Researcher: The target is small ribosomal subunit protein bS20 from Candidatus Marinimicrobia: MPVKKTIAKRIRQAEKSEQYNRHYKSMLKTSIKKVLAAQDKTTAEPLLRAATAVIDKVVTKGVIHRNKGANQKERIQRYFSKLS

The starting binder is a nanobody, numbered sequentially along its chain: DVQLVESGGGLVQPGGSLRLSCAASGRTSSIYAIGWFRQAPGKAREFVVAIEDSGSTSDAVSLEGRFTISRDNAKNTVYLQINSLRPEDTAVYYCASAVLFLYDPRNVEEYFDYWGQGTLVTVSS

Folding the sequences together gives this model.
């Protein structure tokens, strides 16, 4: 029965990992959405800092590749730079 | 917010082709990806294809390359070219937009925030 237990453990770990990743991806989406909804630099600046921290966290957790993280940082920084 | 309007649906013969349009308006600078979904009568809505801001595309493998997505950024419009139409392609086709899109075939729909009203494609039998 060791192979059957190993397979069951792998299934449980995959399900937990999917839920974990979904949580962080949702958090990331919300953070980016807040930056892109801001209409001036005063409002956007703390949101940009928070979203940058979330991007770094999800990269460190392995939820997204660091290149995807860098691209999202560039995206929100470019949006911020165009605000008044 | 983002508004999406689909057009181009209609009645077509098997083997025919159709081009659907998805026109975006509102806060279009927030759009990272546009995707197409379809819902056949009595079935769950399913993912067809999406295009990201970069031009990268992701498609459902089961569609056998018959569906091509393209984008005209100057018009804020995304197109879905459907070739070799079959009766099983009969569905309401929806476009949707996402602020973030990280393709995962298990969770595609969750990324899409804004949805059009849909356009009906009917392939005669």
């Amino acid at each position: 029965m060791p192979v059957k237990k190993t397979i069951a453990k792998r299934i449980r770990q995959a399900e937990k990992s999917e839920q974990y990743n979904r949580h962080y991806k949702s958090m990331l989406k919300t953070s980016i959405k807040k930056v892109l909804a801001a209409q001036d630099k005063t409002t956007a600046e703390p949101l940009l800092r928070a979203a940058t921290a979330v991007i770094d966290k999800v990269v460190t957790k392995g939820v997204i590749h660091r290149n995807k993280g860098a691209n999202q940082k560039e995206r929100i920084q470019r949006y911020f730079s165009k605000l008044s | 917010d983002v508004q999406l309007v689909e057009s181009g649906g209609g009645l077509v013969q098997p083997g025919g082709s159709l081009r659907l349009s998805c026109a975006a308006s509102g806060r279009t600078s927030s759009i990272y990806a546009i995707g197409w979904f379809r819902q056949a009568p009595g079935k769950a809505r399913e993912f067809v294809v999406a295009i990201e801001d970069s031009g990268s595309t992701s498609d459902a493998v089961s569609l056998e390359g018959r569906f091509t997505i393209s984008r005209d950024n100057a018009k804020n419009t995304v197109y879905l070219q459907i070739n070799s139409l079959r009766p099983e392609d009969t569905a309401v086709y929806y476009c949707a937009s996402a602020v973030l899109f990280l393709y995962d075939p298990r969770n595609v729909e969750e990324y899409f925030d804004y949805w059009g009203q849909g356009t009906l494609v009917t392939v005669s039998s």

Where does it sit?

Modeller: On a largely helical, positively charged surface. Its CDR1 loop meets target L36, R75 and Y79, while CDR3 lies against target L28 and I64 and pairs with the charges of E18, R22, K29 and K33. All structures and outcomes here are computed, and none is measured. Each round is compared with the reference, the best design so far.

Researcher: With D104→V and N107→R in CDR3, would predicted binding get stronger?

Modeller: No, it would weaken sharply. Binder N107 hydrogen-bonds to target R22, and D104 grazes target K25. The variant has no reliable pose, but losing an acid and adding an arginine plausibly suits this positive surface poorly.

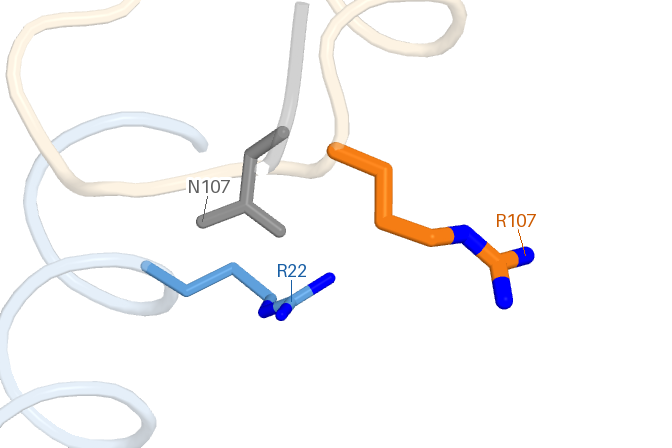
N107→R near target R22, overlaid on the earlier pose, with the old side chain gray, the new one orange and the target blue. Throughout, dashed lines are the polar contacts of just the one model drawn; the description keeps to bonds found in a majority of the models.

Researcher: Does S30→I in CDR1 leave predicted binding unchanged?

Modeller: No, it goes up. Isoleucine keeps serine's contact with target L36 but loses the backbone hydrogen bond to target R75. Binder V99 now reaches that leucine too, so better nonpolar packing probably explains the gain. I30 enters the reference.

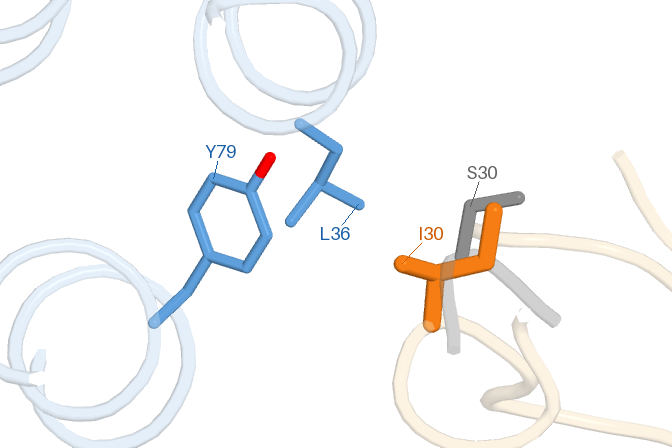
S30→I with target L36 and Y79.

Researcher: Which way does predicted binding move with Y32→T, Y103→F and Y111→S?

Modeller: Steeply downward. Binder Y32 rests against target R75, which threonine hardly reaches, and binder E52 loses its salt bridge to target K68. The two CDR3 positions have little contact either way. Lost packing may matter, but no swap is isolated.

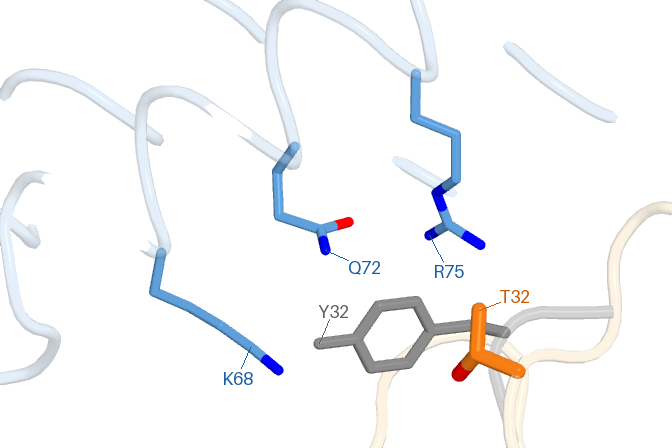
Y32→T with target K68, Q72 and R75.

Researcher: Is the Y32→Q, V99→I, R106→T variant predicted to bind more strongly than the reference?

Modeller: No, more weakly. Glutamine still lies against target R75, but I99 in CDR3 lacks valine's contact with target L36, and T106 gives up arginine's salt bridge to target E18. Binder E52 again parts from target K68. Any of these could contribute.

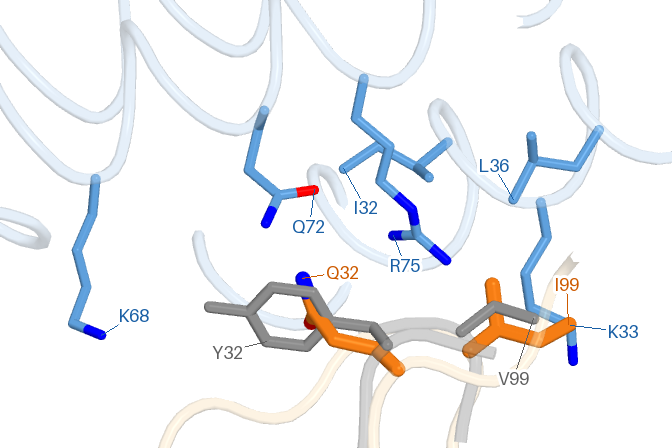
V99→I and Y32→Q with target K33, L36 and R75.

Researcher: Briefly: I30→S, S58→H and F101→Y, and predicted binding?

Modeller: They impair it. Serine restores the backbone bond to target R75, but binder V99 leaves target L36. Positions 58 in CDR2 and 101 in CDR3 have no lasting contact before or after, so undoing the earlier gain is the likeliest cause.

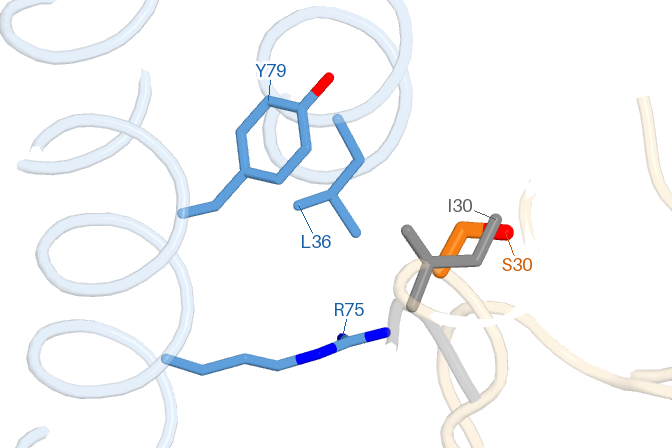
I30→S with target L36, R75 and Y79.

Researcher: Do Y32→R and Y111→A make the modelled association less stable?

Modeller: Yes, less stable. Arginine touches target R75 as tyrosine does, but brings positive charge close to it and to target R78, which probably causes repulsion. Binder E52 loses its salt bridge, while position 111 stays marginal.

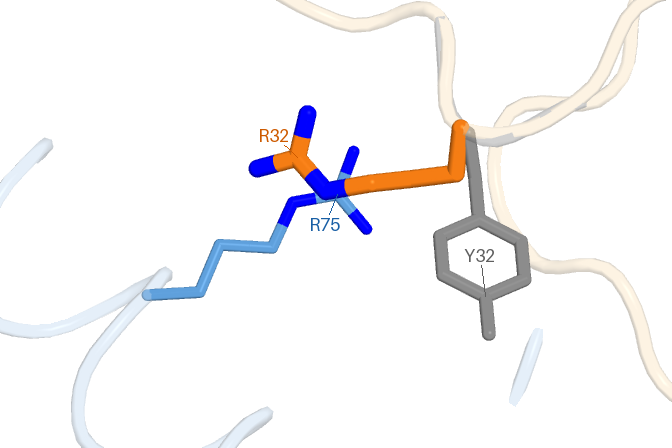
Y32→R beside target R75, with the old binder overlaid on the new pose.

Researcher: If the binder carried I30→L and Y111→E, would predicted binding strengthen?

Modeller: Yes, it would. Leucine keeps the packing on target L36. Where tyrosine only brushes target K25 and K29, E111 makes a backbone hydrogen bond to K29, and its charge should suit those lysines. Binder S29 also gains contacts with target R75 and Y79. Both swaps join the reference, with the credit unresolved.

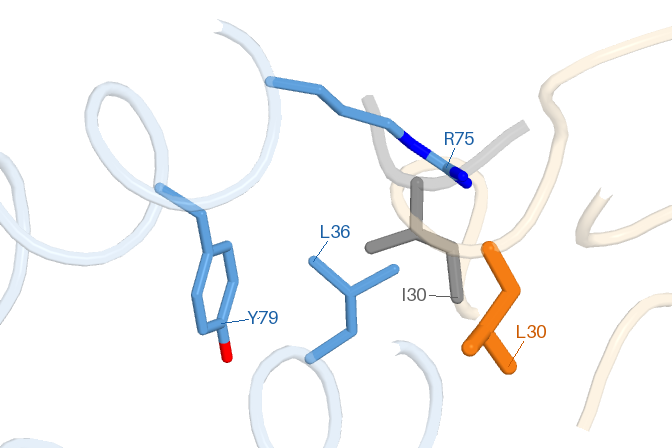
I30→L with target L36, R75 and Y79.

Researcher: Do S29→F and V99→W leave predicted binding unchanged?

Modeller: No, it drops a long way. Binder F29 stays on target Y79 but loses serine's backbone bond to target R75. W99 keeps valine's contacts and adds target L36, yet binder D104 loses a salt bridge to target K25. The two large rings may disturb the loops' fit.

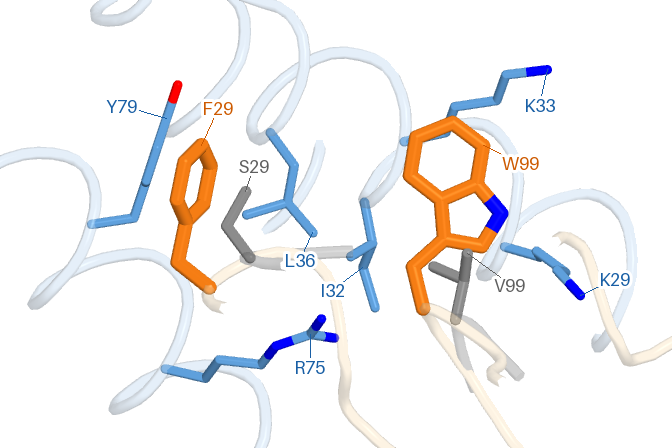
V99→W and S29→F with target K33, L36, R75 and Y79.

Researcher: What is the predicted direction for S29→F, V108→I and E110→D?

Modeller: Sharply downward. F29 touches target L36 and Y79, again without the bond to R75. In CDR3, position 108 stays clear of the target, while D110 loses glutamate's salt bridge to target R22, perhaps because it is shorter. Binder N107 loses its hydrogen bonds too.

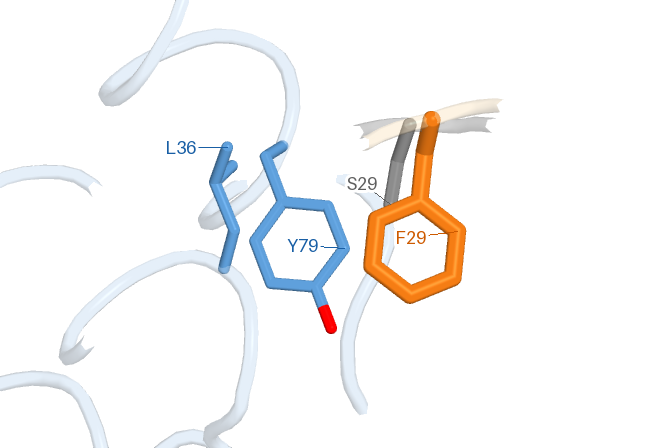
S29→F with target L36 and Y79.

Researcher: Is R27→K, L30→K, N107→Y a stronger predicted binder than the reference?

Modeller: No, about equivalent. In CDR1, K27 loses arginine's hold on target L36 and A37, and K30 only skims L36. Binder Y107 trades a hydrogen bond to target R22 for packing on E18 and R22, keeping the bond to E18. Gains and losses may cancel.

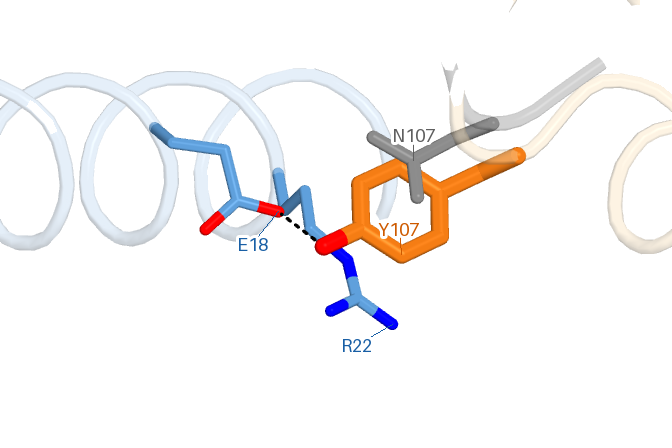
N107→Y with target E18 and R22.

Researcher: Briefly: I31→N in CDR1 and predicted binding?

Modeller: Essentially no effect. Isoleucine scarcely meets target R75, whereas asparagine bonds to it through the backbone and lies against target L36 and Y79. But the pose shifts, and binder R27 and S29 lose hydrogen bonds, so contacts seem merely exchanged.

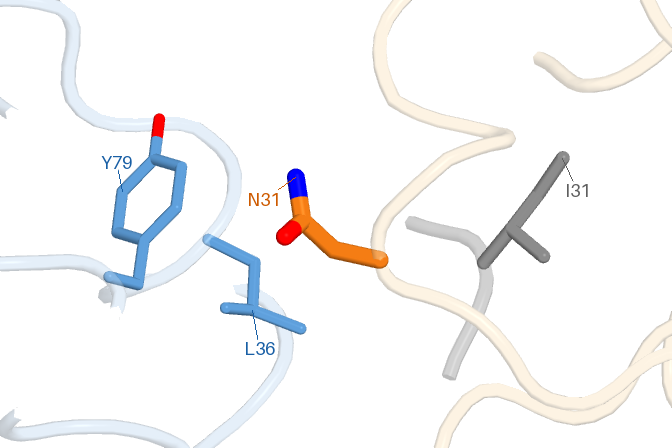
I31→N with target L36 and Y79, the old binder overlaid on the new pose.

Researcher: Do L30→H and V99→A destabilize the modelled association?

Modeller: Yes, greatly. Histidine stays on target L36 and bonds to its backbone, but binder R27 loses its own bond there. Alanine gives up valine's packing on target K29. Either a displaced CDR1 or a poorer fit at 99 could be responsible.

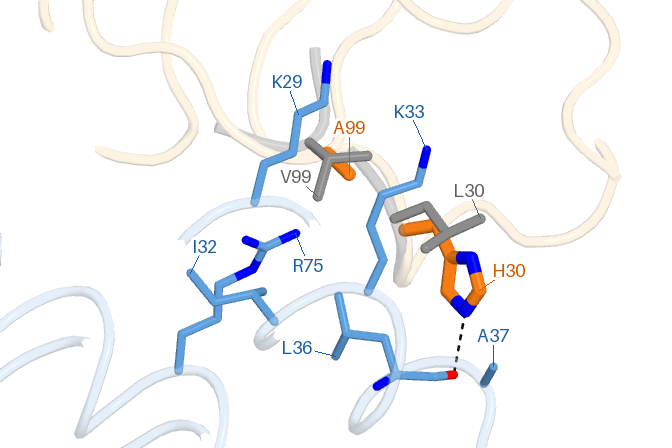
V99→A and L30→H with target K29, K33, L36 and R75.

Researcher: With S29→W, V99→E and F101→W, would predicted binding get stronger?

Modeller: No, it would be far weaker. Binder W29 keeps target Y79 but loses the backbone bond to R75. E99 leaves target K29 and forms no salt bridge, so an acid is not automatically useful near lysines. Position 101 just grazes target K68 with either ring.

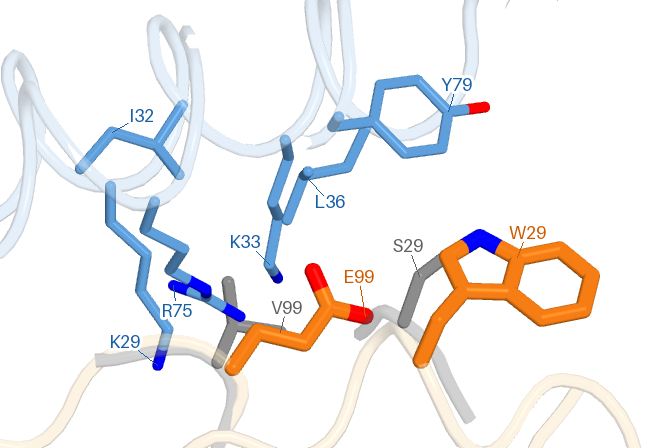
V99→E and S29→W with target K29, K33, R75 and Y79.

Researcher: Does E110→P leave predicted binding unchanged?

Modeller: No, it goes down. Glutamate's packing and salt bridge with target R22 vanish, and proline replaces neither. Binder N107 and E111 also lose hydrogen bonds, suggesting that proline's constrained backbone disturbs this stretch of CDR3.

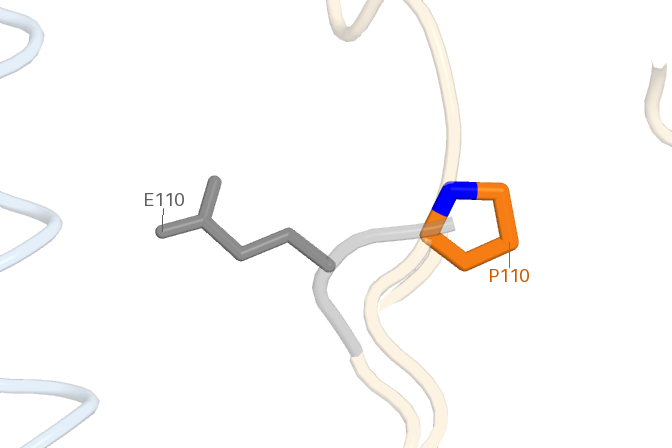
E110→P, with the old binder overlaid on the new pose and no target residue close enough to draw.

Researcher: Which way does predicted binding go with Y32→G, D53→W and S54→D?

Modeller: Upward. CDR2 positions 53 and 54, previously without lasting contact, now both hydrogen-bond to target N71. W53 also spreads across target N71, E74, R75 and R78, whose side chains offer good packing for a broad ring. Glycine gives up tyrosine's packing on R75, possibly making room for the tryptophan. All three enter the reference together.

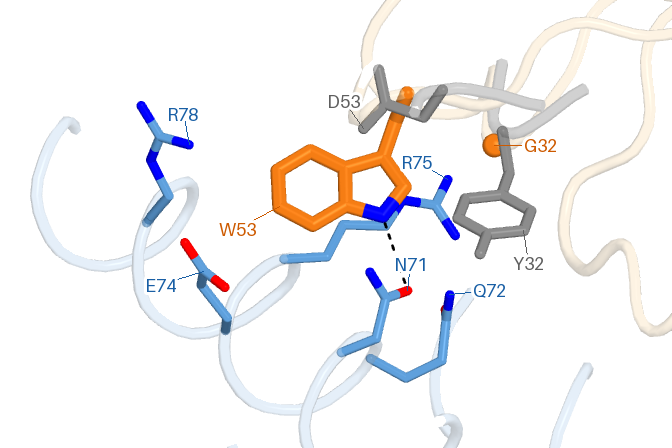
D53→W and Y32→G with target N71, E74, R75 and R78.

Researcher: Is S29→D with L102→T predicted to bind more strongly than the reference?

Modeller: No, about equally. Binder D29 stays on target Y79 and exchanges serine's bond to the L36 backbone for a backbone bond to R75. In CDR3, T102 keeps leucine's packing on target K25 and I64, loses K68, and hydrogen-bonds to K25. Both look like even trades.

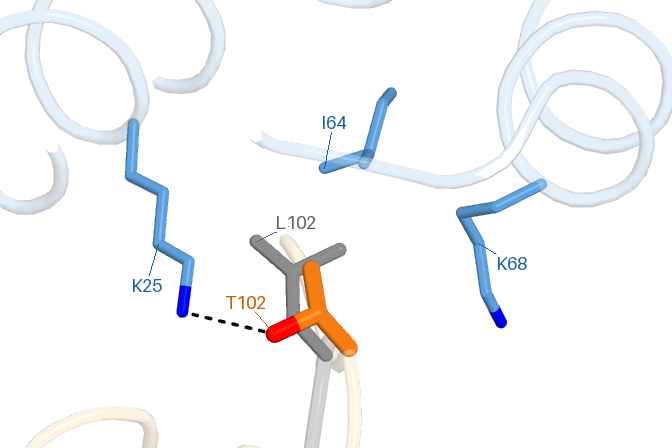
L102→T with target K25, I64 and K68.

Researcher: Briefly: W53→S and L100→Y, and predicted binding?

Modeller: They impair it severely. Serine keeps none of tryptophan's contacts. In CDR3, Y100 retains target L28 and Q72 but trades K29 for I32, while binder F101 and L102 leave target K68. Losing the tryptophan is a likely cause, though tyrosine may contribute.

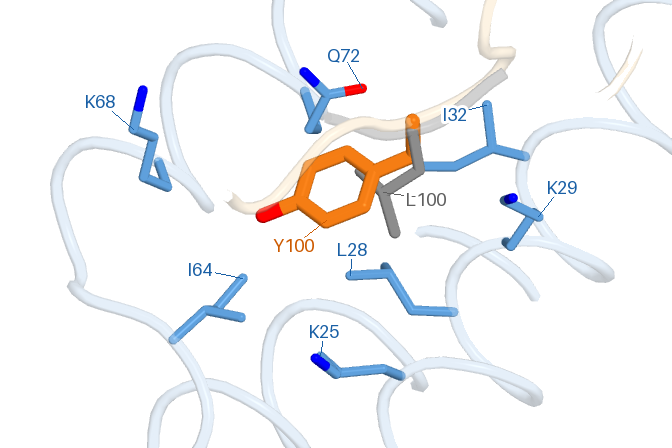
L100→Y with target L28, K29, I32 and Q72.

Researcher: Does D54→V make the modelled association less stable?

Modeller: Yes, it does. Valine leans on target R75 but cannot replace aspartate's hydrogen bond to target N71. The pose shifts and binder W53 also loses N71, so the aspartate appears to help position CDR2.

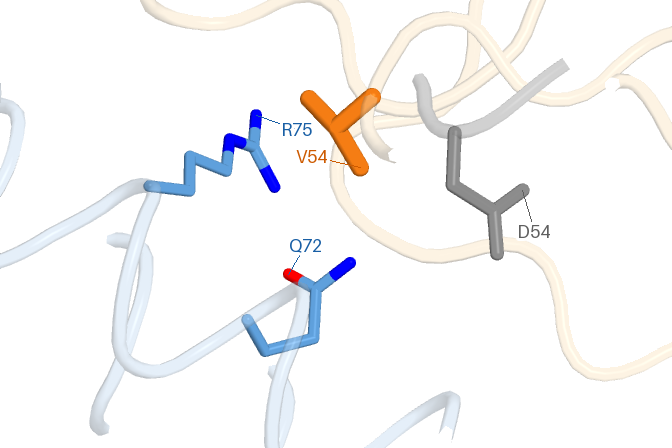
D54→V with target Q72 and R75, the old binder overlaid on the new pose.

Researcher: If the binder carried I31→S, W53→S and V99→D, would predicted binding strengthen?

Modeller: No, it would weaken greatly. Binder I31 has little contact to lose, but W53 and V99 both meet target R75 and pack against its surroundings. Removing them together probably costs too much, though the new pose is too uncertain to interpret.

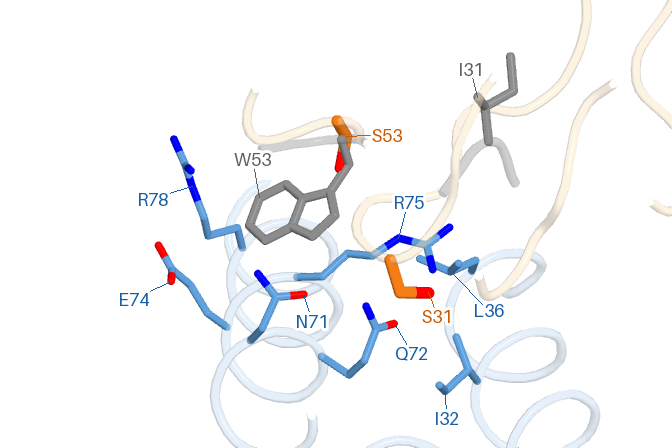
W53→S and I31→S near target L36, N71, R75 and R78, overlaid on the earlier pose.

Researcher: Which design comes out best?

Modeller: The one carrying S30→L, Y32→G, D53→W, S54→D and Y111→E: DVQLVESGGGLVQPGGSLRLSCAASGRTSLIGAIGWFRQAPGKAREFVVAIEWDGSTSDAVSLEGRFTISRDNAKNTVYLQINSLRPEDTAVYYCASAVLFLYDPRNVEEEFDYWGQGTLVTVSS

It is predicted to bind far better than the start, with a confidently modelled interface.

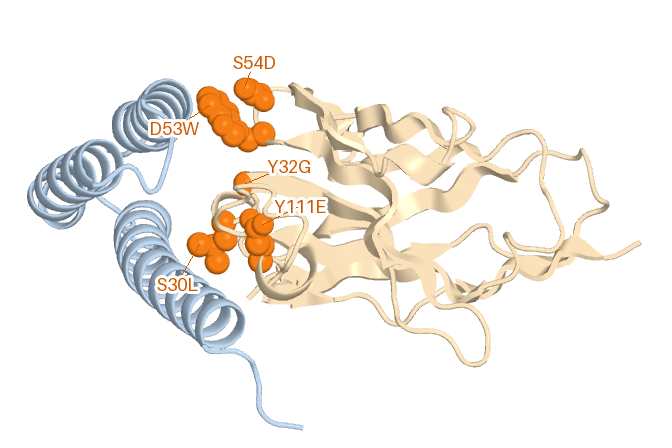
The final complex, with the target pale blue, the binder pale orange and side chains changed from the start as orange spheres.

Researcher: What does this target want from a binder?

Modeller: The predictions favor nonpolar packing accompanied by well-placed acids. In CDR1, that means leucine or isoleucine at 30 against target L36, though lysine is tolerated in one combination, and a small polar residue at 29 by target Y79. In CDR2, they favor tryptophan at 53 over target R75 and aspartate at 54 bonding to target N71, with glycine at 32 alongside.

In CDR3, binder V99, L100 and L102 pack along target K25, L28, K29, K33 and I64, with threonine also accommodated at 102. Binder E52, D104, E110 and D113 pair with target K68, K25, R22 and K29, respectively.

The predictions disfavor valine at 54 and proline at 110. From combined swaps, and so less certainly, they also warn against large rings at 29, replacing V99, shrinking W53, and placing arginine near the target's own arginines.